# Side-chain replacements in a minibinder against a Knr4/Smi1-like protein

A tryptophan set in a helix is the most distinctive residue of this binding site, which otherwise mixes greasy side chains, a few charges and stretches of loop. The target is a Knr4/Smi1-like domain-containing protein from Niastella, possibly represented here by a single domain. All structures and binding effects below are computed estimates that would need confirming by experiment.

Target sequence: MNFLNESYLKFQFIYPPEYIRIVELGLVNIQPWEILVDDRVKLRYEGLKSRYPERKLIPFAQRRDCDDVACWDLNNEGKLIIIHDYASVGYELVKEYNTFWDWFRDAIDDMVNFINDDIE

Starting binder: MDFFEEEALVIFRFMEMRGEYREQNRPYRRRLRRELYRNGERLPRSRRYPMSPEDEEEMRELRRLIREFLRRLPQ

Here is the predicted structure of the unmutated complex.
Amino acid sequence: MNFLNESYLKFQFIYPPEYIRIVELGLVNIQPWEILVDDRVKLRYEGLKSRYPERKLIPFAQRRDCDDVACWDLNNEGKLIIIHDYASVGYELVKEYNTFWDWFRDAIDDMVNFINDDIE
Amino acid sequence: MDFFEEEALVIFRFMEMRGEYREQNRPYRRRLRRELYRNGERLPRSRRYPMSPEDEEEMRELRRLIREFLRRLPQ
């Protein structure tokens, strides 16, 4: 699994060790959330950069049931935010989290309550 | 962060059990959905393939263990 790196980004970004550990454990498809790596994280990164040019975002997870994307906001000290992608500029901010673990708690709670028995 | 290996296994078991019941129910849900839709009724979720009491108990324990894990995560 490949993360965004300095060669691709043209600036340094260090992934939180907590996130690295979750990915190493294989907790990458915790519906409705899924972890973004490889070409999919590159594609989302470029899309967010194009759609929200005044933001500087590192996406790391996305929802499969809507257009929400979890990102680190590099214009705000790497704060973890949820962006409703494709929203009009200025209307995309959904939620902010203080720590990765605060988001992870919500993500796993959503997974436990998620009913996906109509995936046909 | 080796602490999380056991907790990850609990989460994987929970997802495995939920996925297993969905696959077993898939053909039954399709047939029953067609029948009820012709009659103007919605298909009740609980009637498709009820979980055994033993499996329901295991699912409750897995949820409890997951919630315990979430409580232990750093603030």

The binder has 75 residues and meets the target with two helices and their flanking loops. Each step makes one or more replacements in the parent sequence, meaning the best design so far, and compares the result with that parent.

## Step 1: R29Y

Arg29, in the binder's first helix, rests against target Asp117 and forms salt bridges with Asp118 and Glu120. The predicted effect of R29Y on binding is neutral, and the parent sequence stays.

Tyr29 finds no lasting contact. Since the salt bridges vanish at little cost, they probably contribute little, as is common for charge pairs exposed to water.

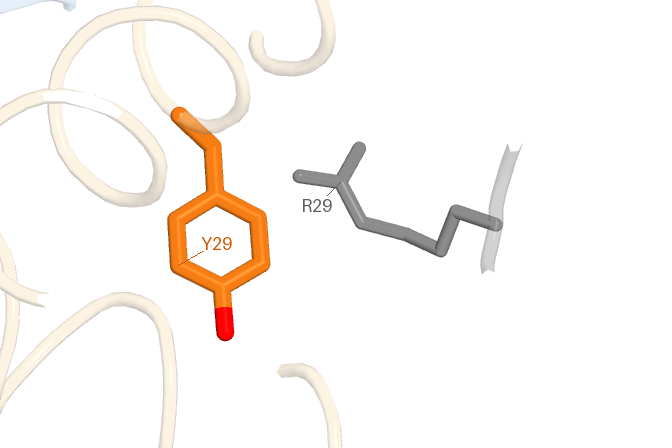
R29Y, with no target residue near enough to draw; throughout the close-ups, old side chains are gray, new ones orange and target residues blue. In every panel, a dashed line is a polar contact in that particular model; the text goes by what most predictions agree on, which may be fewer bonds.

## Step 2: R22N and L70P

Binder Arg22 touches target Asp117. Leu70, in the second helix, lies against target Arg105 and Ile108 and makes a backbone hydrogen bond to Arg105. Together, R22N and L70P probably impair binding severely and are dropped.

No reliable bound arrangement emerges. Proline lacks the amide hydrogen that a helix needs, making L70P a natural suspect, although R22N may share the blame.

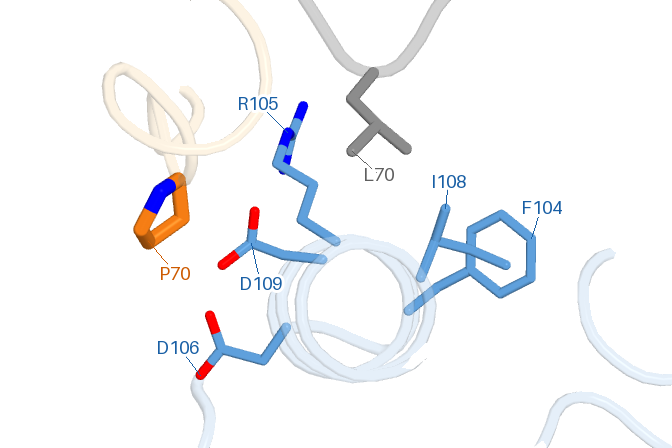
L70P overlaid on the parent's pose, near target Phe104, Arg105, Ile108 and Asp109.

## Step 3: I11D and M15R

In the first helix, Ile11 contacts target Leu27 and Met111, and Met15 also reaches Met111. I11D with M15R is predicted to weaken binding greatly, so neither is kept.

Again the model cannot place the binder with confidence. Both replacements bring charge to a hydrophobic patch, where it would probably lose its surrounding water without gaining a partner.

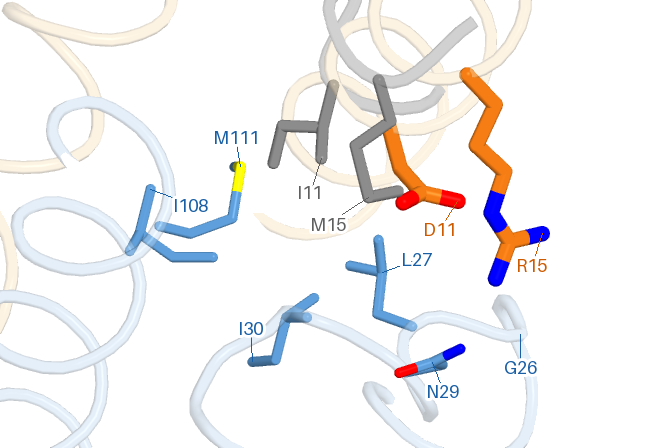
I11D and M15R overlaid on the parent's pose, near target Leu27, Ile30, Ile108 and Met111.

## Step 4: E5Y and F14L

Binder Glu5 forms a salt bridge with target Arg21, while Phe14 covers target Met111 and Val112. The binder bearing E5Y and F14L is expected to stick less well than the parent sequence and is set aside.

Tyr5 trades the salt bridge for contact with target Leu25, which binder Ala8 stops touching. Leu14 reaches only Val112. Either the lost charge pair or the reduced coverage could be responsible.

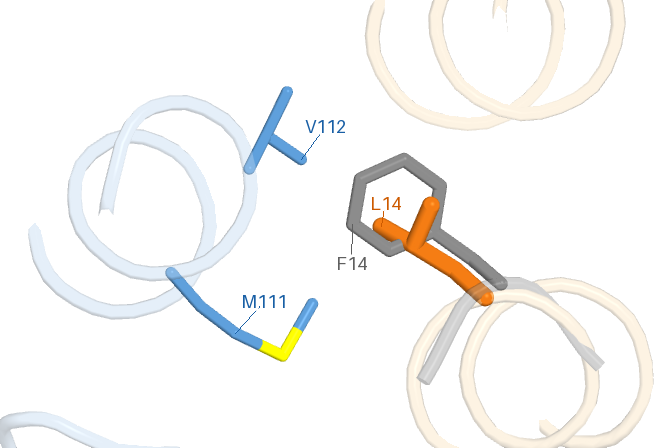
F14L beside target Met111 and Val112.

## Step 5: F14M and R63M

Binder Phe14 shares target Val112 with Arg63 of the second helix. The computed effect of F14M and R63M is a large reduction in binding, and the parent stands.

The variant has no dependable pose to inspect. Flexible methionines may define this surface poorly, but their separate effects are unknown.

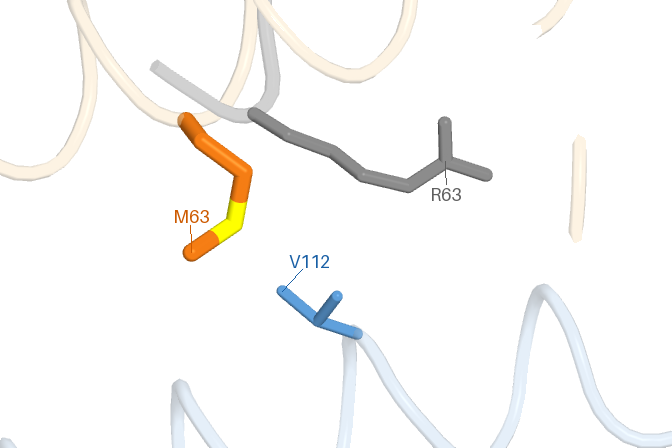
R63M beside target Val112.

## Step 6: F14V

Here Phe14, the binder ring spanning target Met111 and Val112, changes alone. F14V probably impairs binding and is not retained.

Val14 keeps Met111 but loses Val112, and new contacts from binder Arg18 to target Gln31 and Phe114 do not compensate. Leucine and valine each reach only part of the patch, suggesting that the breadth of the ring matters.

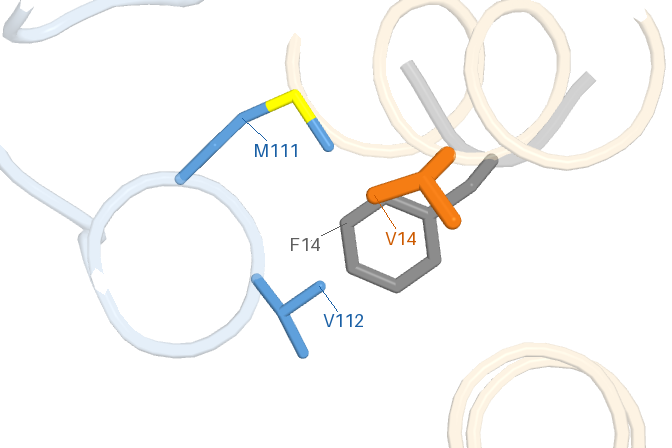
F14V beside target Met111 and Val112.

## Step 7: Q75M

Gln75, the binder's last residue, only grazes target Thr99 and Arg105. Q75M is predicted to leave binding much as it is, and the parent keeps glutamine.

Met75 brushes the same residues just as lightly. Added hydrophobicity probably earns little where a side chain has so little to bury itself against.

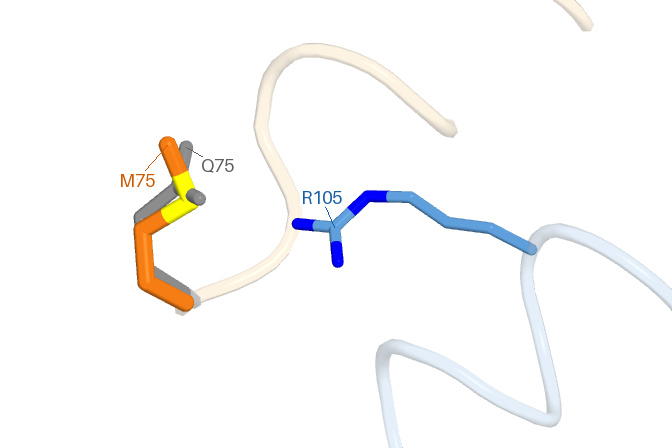
Q75M beside target Arg105.

## Step 8: R63I

Binder Arg63 leans on target Val112 and has no salt bridge across the interface. The binder bearing R63I is expected to stick better than its parent, and it becomes the new parent sequence.

Ile63 touches the same valine. A compact hydrocarbon probably suits that nonpolar partner better than a long, mobile, charged side chain. The partner is unchanged, so the gain seems to lie in the quality of the fit.

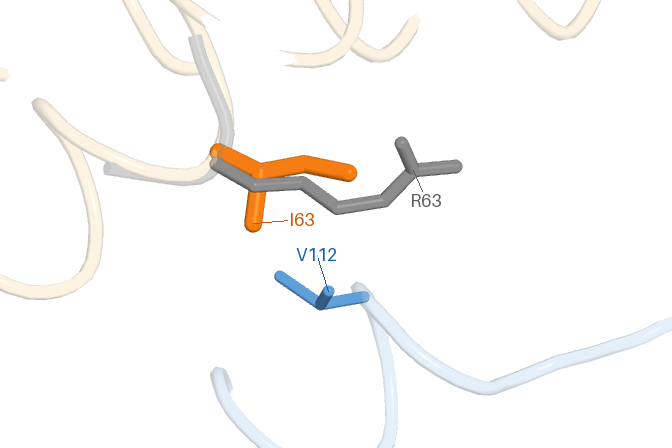
R63I beside target Val112.

## Step 9: R67Y and F69W

In the second helix, Arg67 skims target Asp109, Val112 and Asn113, while Phe69 sits against target Phe104. The predicted effect of R67Y and F69W is an improvement, and both are carried forward.

Tyr67 hydrogen-bonds to Asp109 and lays its ring on Val112. Trp69 meets Phe104 with a larger aromatic face, and binder Ile11 now reaches target Ile108. Either replacement could help, and this step cannot divide the credit.

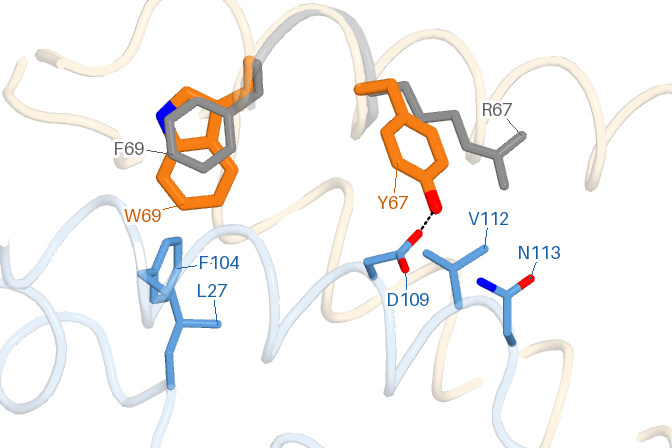
R67Y and F69W with target Leu27, Phe104, Asp109 and Val112.

## Step 10: I63L and L73M

Binder Ile63 contacts target Val112. Leu73, just past the second helix, nestles against target Trp101 and Phe104, with its backbone hydrogen-bonded to Arg105. I63L and L73M probably impair binding substantially and are discarded.

Both new side chains keep their hydrophobic partners, but the binder shifts and Met73 lacks the hydrogen bond. Binder Phe3, Ile11 and Arg18 also lose contacts. Shape apparently matters at one or both positions, even among similarly greasy residues.

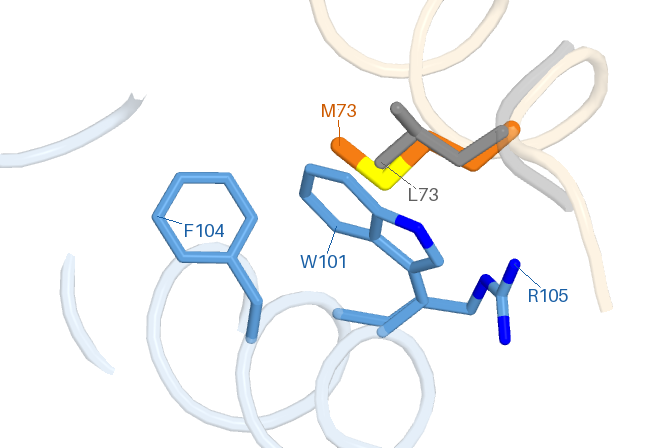
L73M with target Trp101, Phe104 and Arg105.

## Step 11: Y67R

Y67R restores the original arginine where binder Tyr67 engages target Asp109 and Val112. It is predicted to leave binding about the same, and Tyr67 remains in the parent sequence.

Arg67 only brushes Val112 and Asn113, while binder Arg18 gains a hydrogen bond to the backbone of target Gln31. The tyrosine's contacts thus look dispensable, which points to F69W as the likelier source of the gain in step 9.

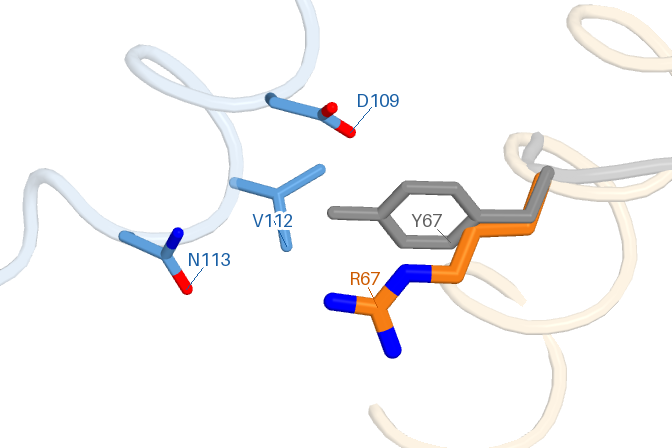
Y67R with target Asp109, Val112 and Asn113.

## Step 12: F14V and P74D

Binder Phe14 spans target Met111 and Val112, while Pro74 rests on target Trp101 and accepts a backbone hydrogen bond from Arg105. The binder bearing F14V and P74D is expected to stick far worse than the parent, which is retained.

Val14 hardly reaches Met111. Asp74 forms a salt bridge with Arg105, but gives up Trp101 and sits near the like charge of target Asp102. Binder Leu73 also loses its hydrogen bond. F14V was already unfavorable alone, and P74D plausibly adds to the cost.

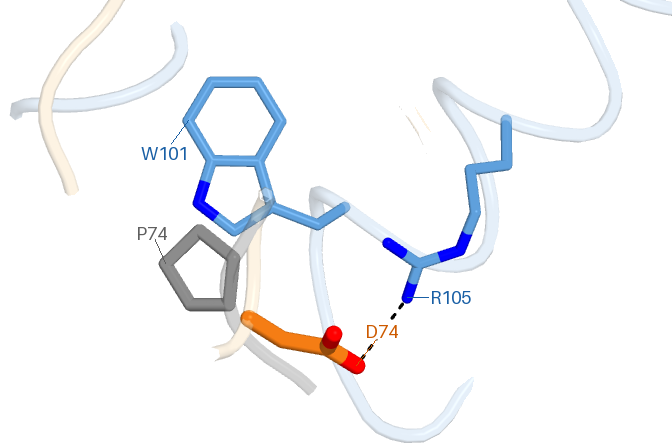
P74D beside target Trp101 and Arg105.

## Step 13: F3E and P44I

Both positions lie in binder loops: the backbone of Phe3 hydrogen-bonds to target Arg21, and Pro44 has no stable target contact. The modelled effect of F3E and P44I is a large reduction in binding, so both are dropped.

Neither new residue holds onto the target. The binder shifts, separating its Ala8 from target Leu25 and its Leu70 from Phe104. The contacts do not readily explain so large a loss; altered loop conformation is one possibility.

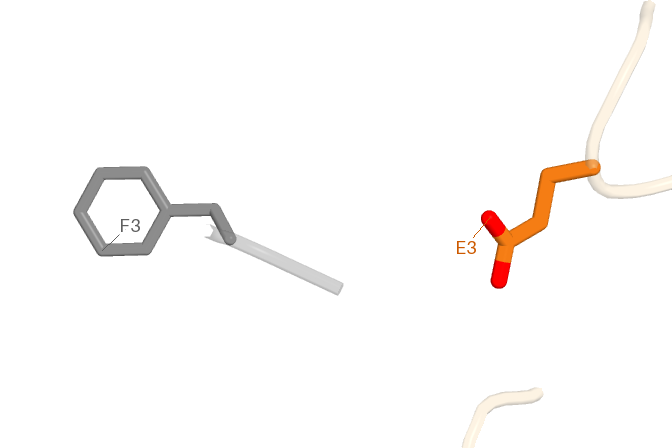
F3E, with the old binder overlaid on the new pose and no target residue close enough to draw.

## Step 14: F4M and Y67K

Binder Phe4 lies against target Leu25 and Trp101, and Tyr67 meets Asp109 and Val112. F4M and Y67K probably impair binding and go no further.

Met4 keeps the ring's partners and adds target Arg21, while Lys67 makes no steady contact. The pose moves, and binder Ile11 loses target Ile108. Because arginine is tolerated at position 67, losing the ring at position 4 seems the likelier cause, though neither replacement is tested alone.

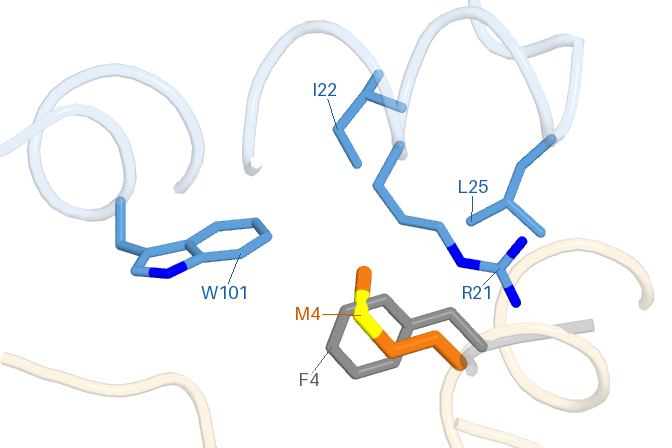
F4M among target Arg21, Ile22, Leu25 and Trp101.

## Step 15: A8I

The methyl group of Ala8, in the first helix, meets target Leu25 and Leu27. A8I is predicted to weaken binding greatly, and alanine stays.

Ile8 touches the same leucines, but binder Phe3 loses its hydrogen bond to target Arg21 and Phe4 leaves Leu25. The space probably suits only a small side chain, with extra bulk prying the neighboring residues away.

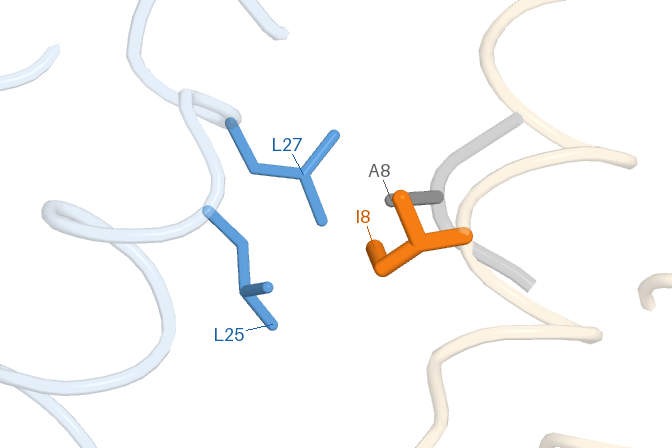
A8I beside target Leu25 and Leu27.

## Step 16: L43A and L70P

Leu43 sits in a binder loop with no lasting target contact, whereas Leu70 now touches target Phe104, Arg105 and Ile108. The binder bearing L43A and L70P is expected to stick far worse than the parent sequence and is rejected.

Ala43 also makes no contact. Pro70 keeps only its packing against Arg105, the backbone hydrogen bond disappears, and the binder moves. Both variants containing L70P fare poorly, consistent with a distorted helix end, although L43A could also affect the fold.

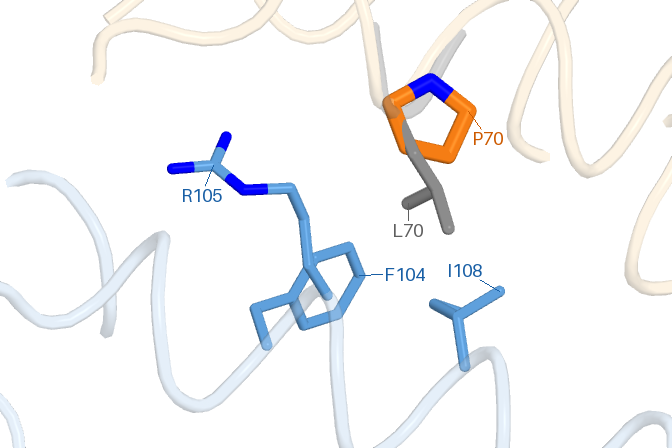
L70P with target Phe104, Arg105 and Ile108.

## Step 17: R18D and R22L

In the first helix, Arg18 hydrogen-bonds to the backbone of target Met111 and Phe114. Arg22 now bonds to the Phe114 backbone too and touches Asn116. The predicted effect of R18D and R22L is a large reduction in binding, leaving the parent in place.

Asp18 touches target Ile115, Leu22 touches Phe114, and the pose shifts. Neither side chain can donate hydrogen bonds to backbone carbonyls as arginine does, which probably explains much of the loss.

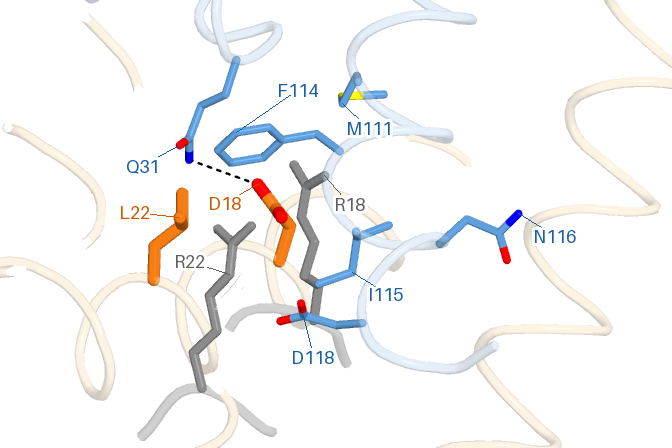
R18D and R22L with target Met111, Phe114, Ile115 and Asn116.

## Step 18: F3W and R29Y

Binder Phe3 makes its backbone hydrogen bond to target Arg21, and Arg29 pairs with target Asp117 and Asp118. F3W and R29Y probably impair binding and are not kept.

Neither new ring settles on the target, although binder Phe4 gains contact with target Arg21 and Ile22. R29Y alone was neutral in an earlier parent, so suspicion falls on F3W and the lost hydrogen bond.

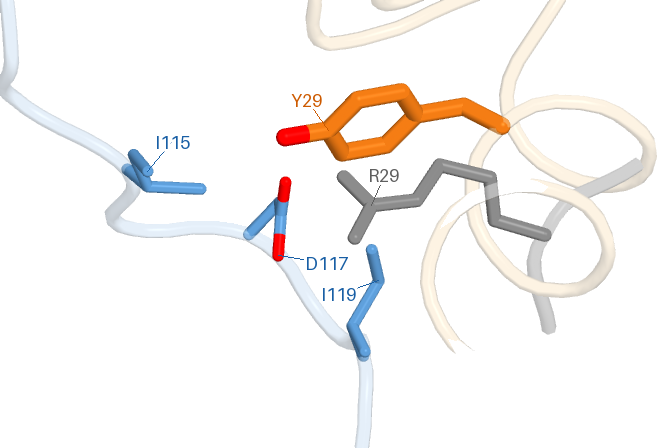
R29Y, with the old binder overlaid on the new pose, near target Ile115, Asp117 and Ile119.

## Step 19: F12H and M15L

In the first helix, Phe12 lies over the target loop at Gly26 and Leu27, and Met15 touches target Met111. F12H with M15L is predicted to strengthen binding, and both join the parent sequence.

His12 preserves the loop contacts and adds a hydrogen bond to the backbone of target Leu25. Leu15 reaches target Ile30 as well as Met111. Binder Phe14 and Arg18 gain contact with target Ile115, and Arg18 bonds to the Gln31 backbone, although Phe4 leaves Leu25. A polar ring beside exposed backbone and fuller hydrophobic packing may both contribute.

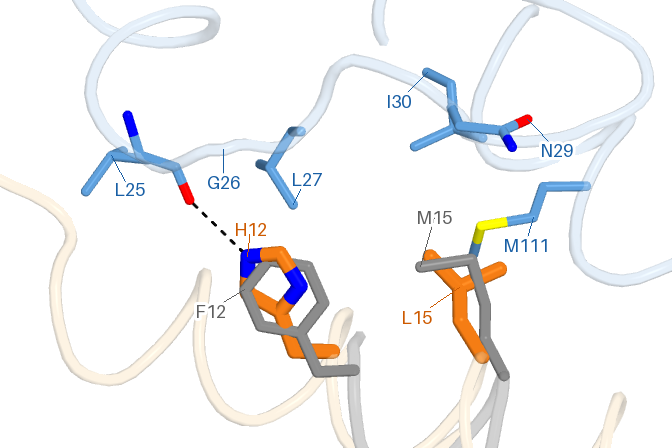
F12H and M15L with target Leu25, Gly26, Leu27, Ile30 and Met111.

## The resulting design

The best design overall combines F12H, M15L, R63I, R67Y and F69W. It is predicted to bind far better than the starting binder, and its interface is modelled with confidence.

Final binder: MDFFEEEALVIHRFLEMRGEYREQNRPYRRRLRRELYRNGERLPRSRRYPMSPEDEEEMRELIRLIYEWLRRLPQ

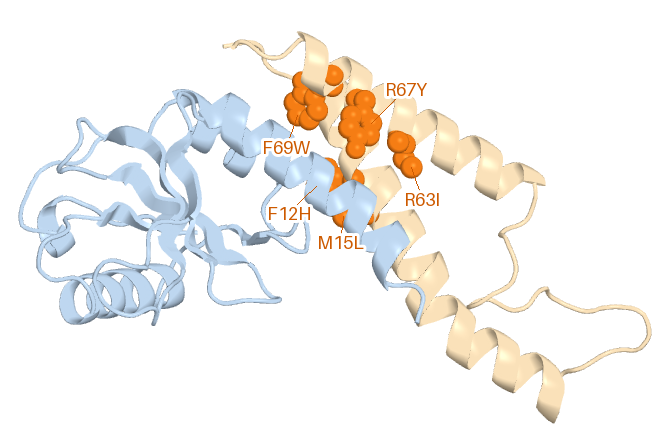
The whole final complex, with the target pale blue, the binder pale orange and side chains that differ from the start as orange spheres.

## What this target wants from a binder

The predictions favor close hydrophobic packing from both helices. On the first, binder Ile11 and Leu15 cover target Leu27, Ile30, Ile108 and Met111, while the broad ring of Phe14 spans Met111, Val112 and Ile115. Position 8 does best staying small. On the second, Ile63 and Ile66 meet target Val112, Trp69 meets Leu27 and Phe104, and Leu70 meets Phe104 and Ile108. Position 67 accepts tyrosine or arginine. From the flanking loops, binder Phe4, Leu73 and Pro74 gather around target Trp101.

The favored polar contacts mostly involve backbone. Binder His12 and Arg18 bond to the target's main chain, while the binder's own main chain meets target Arg21 at Phe3 and Arg105 at Leu70, Leu73 and Pro74. Binder Glu5 keeps a salt bridge with Arg21, but the salt bridges of Arg29 and the side chain at position 75 appear to matter little.

The predictions argue against bulk at position 8 and smaller side chains at 14. With less certainty, because these replacements come in pairs, they also disfavor charge at 11 and 15, proline at 70, aspartate at 74, changes to Phe3, and losing the arginines at 18 and 22 together.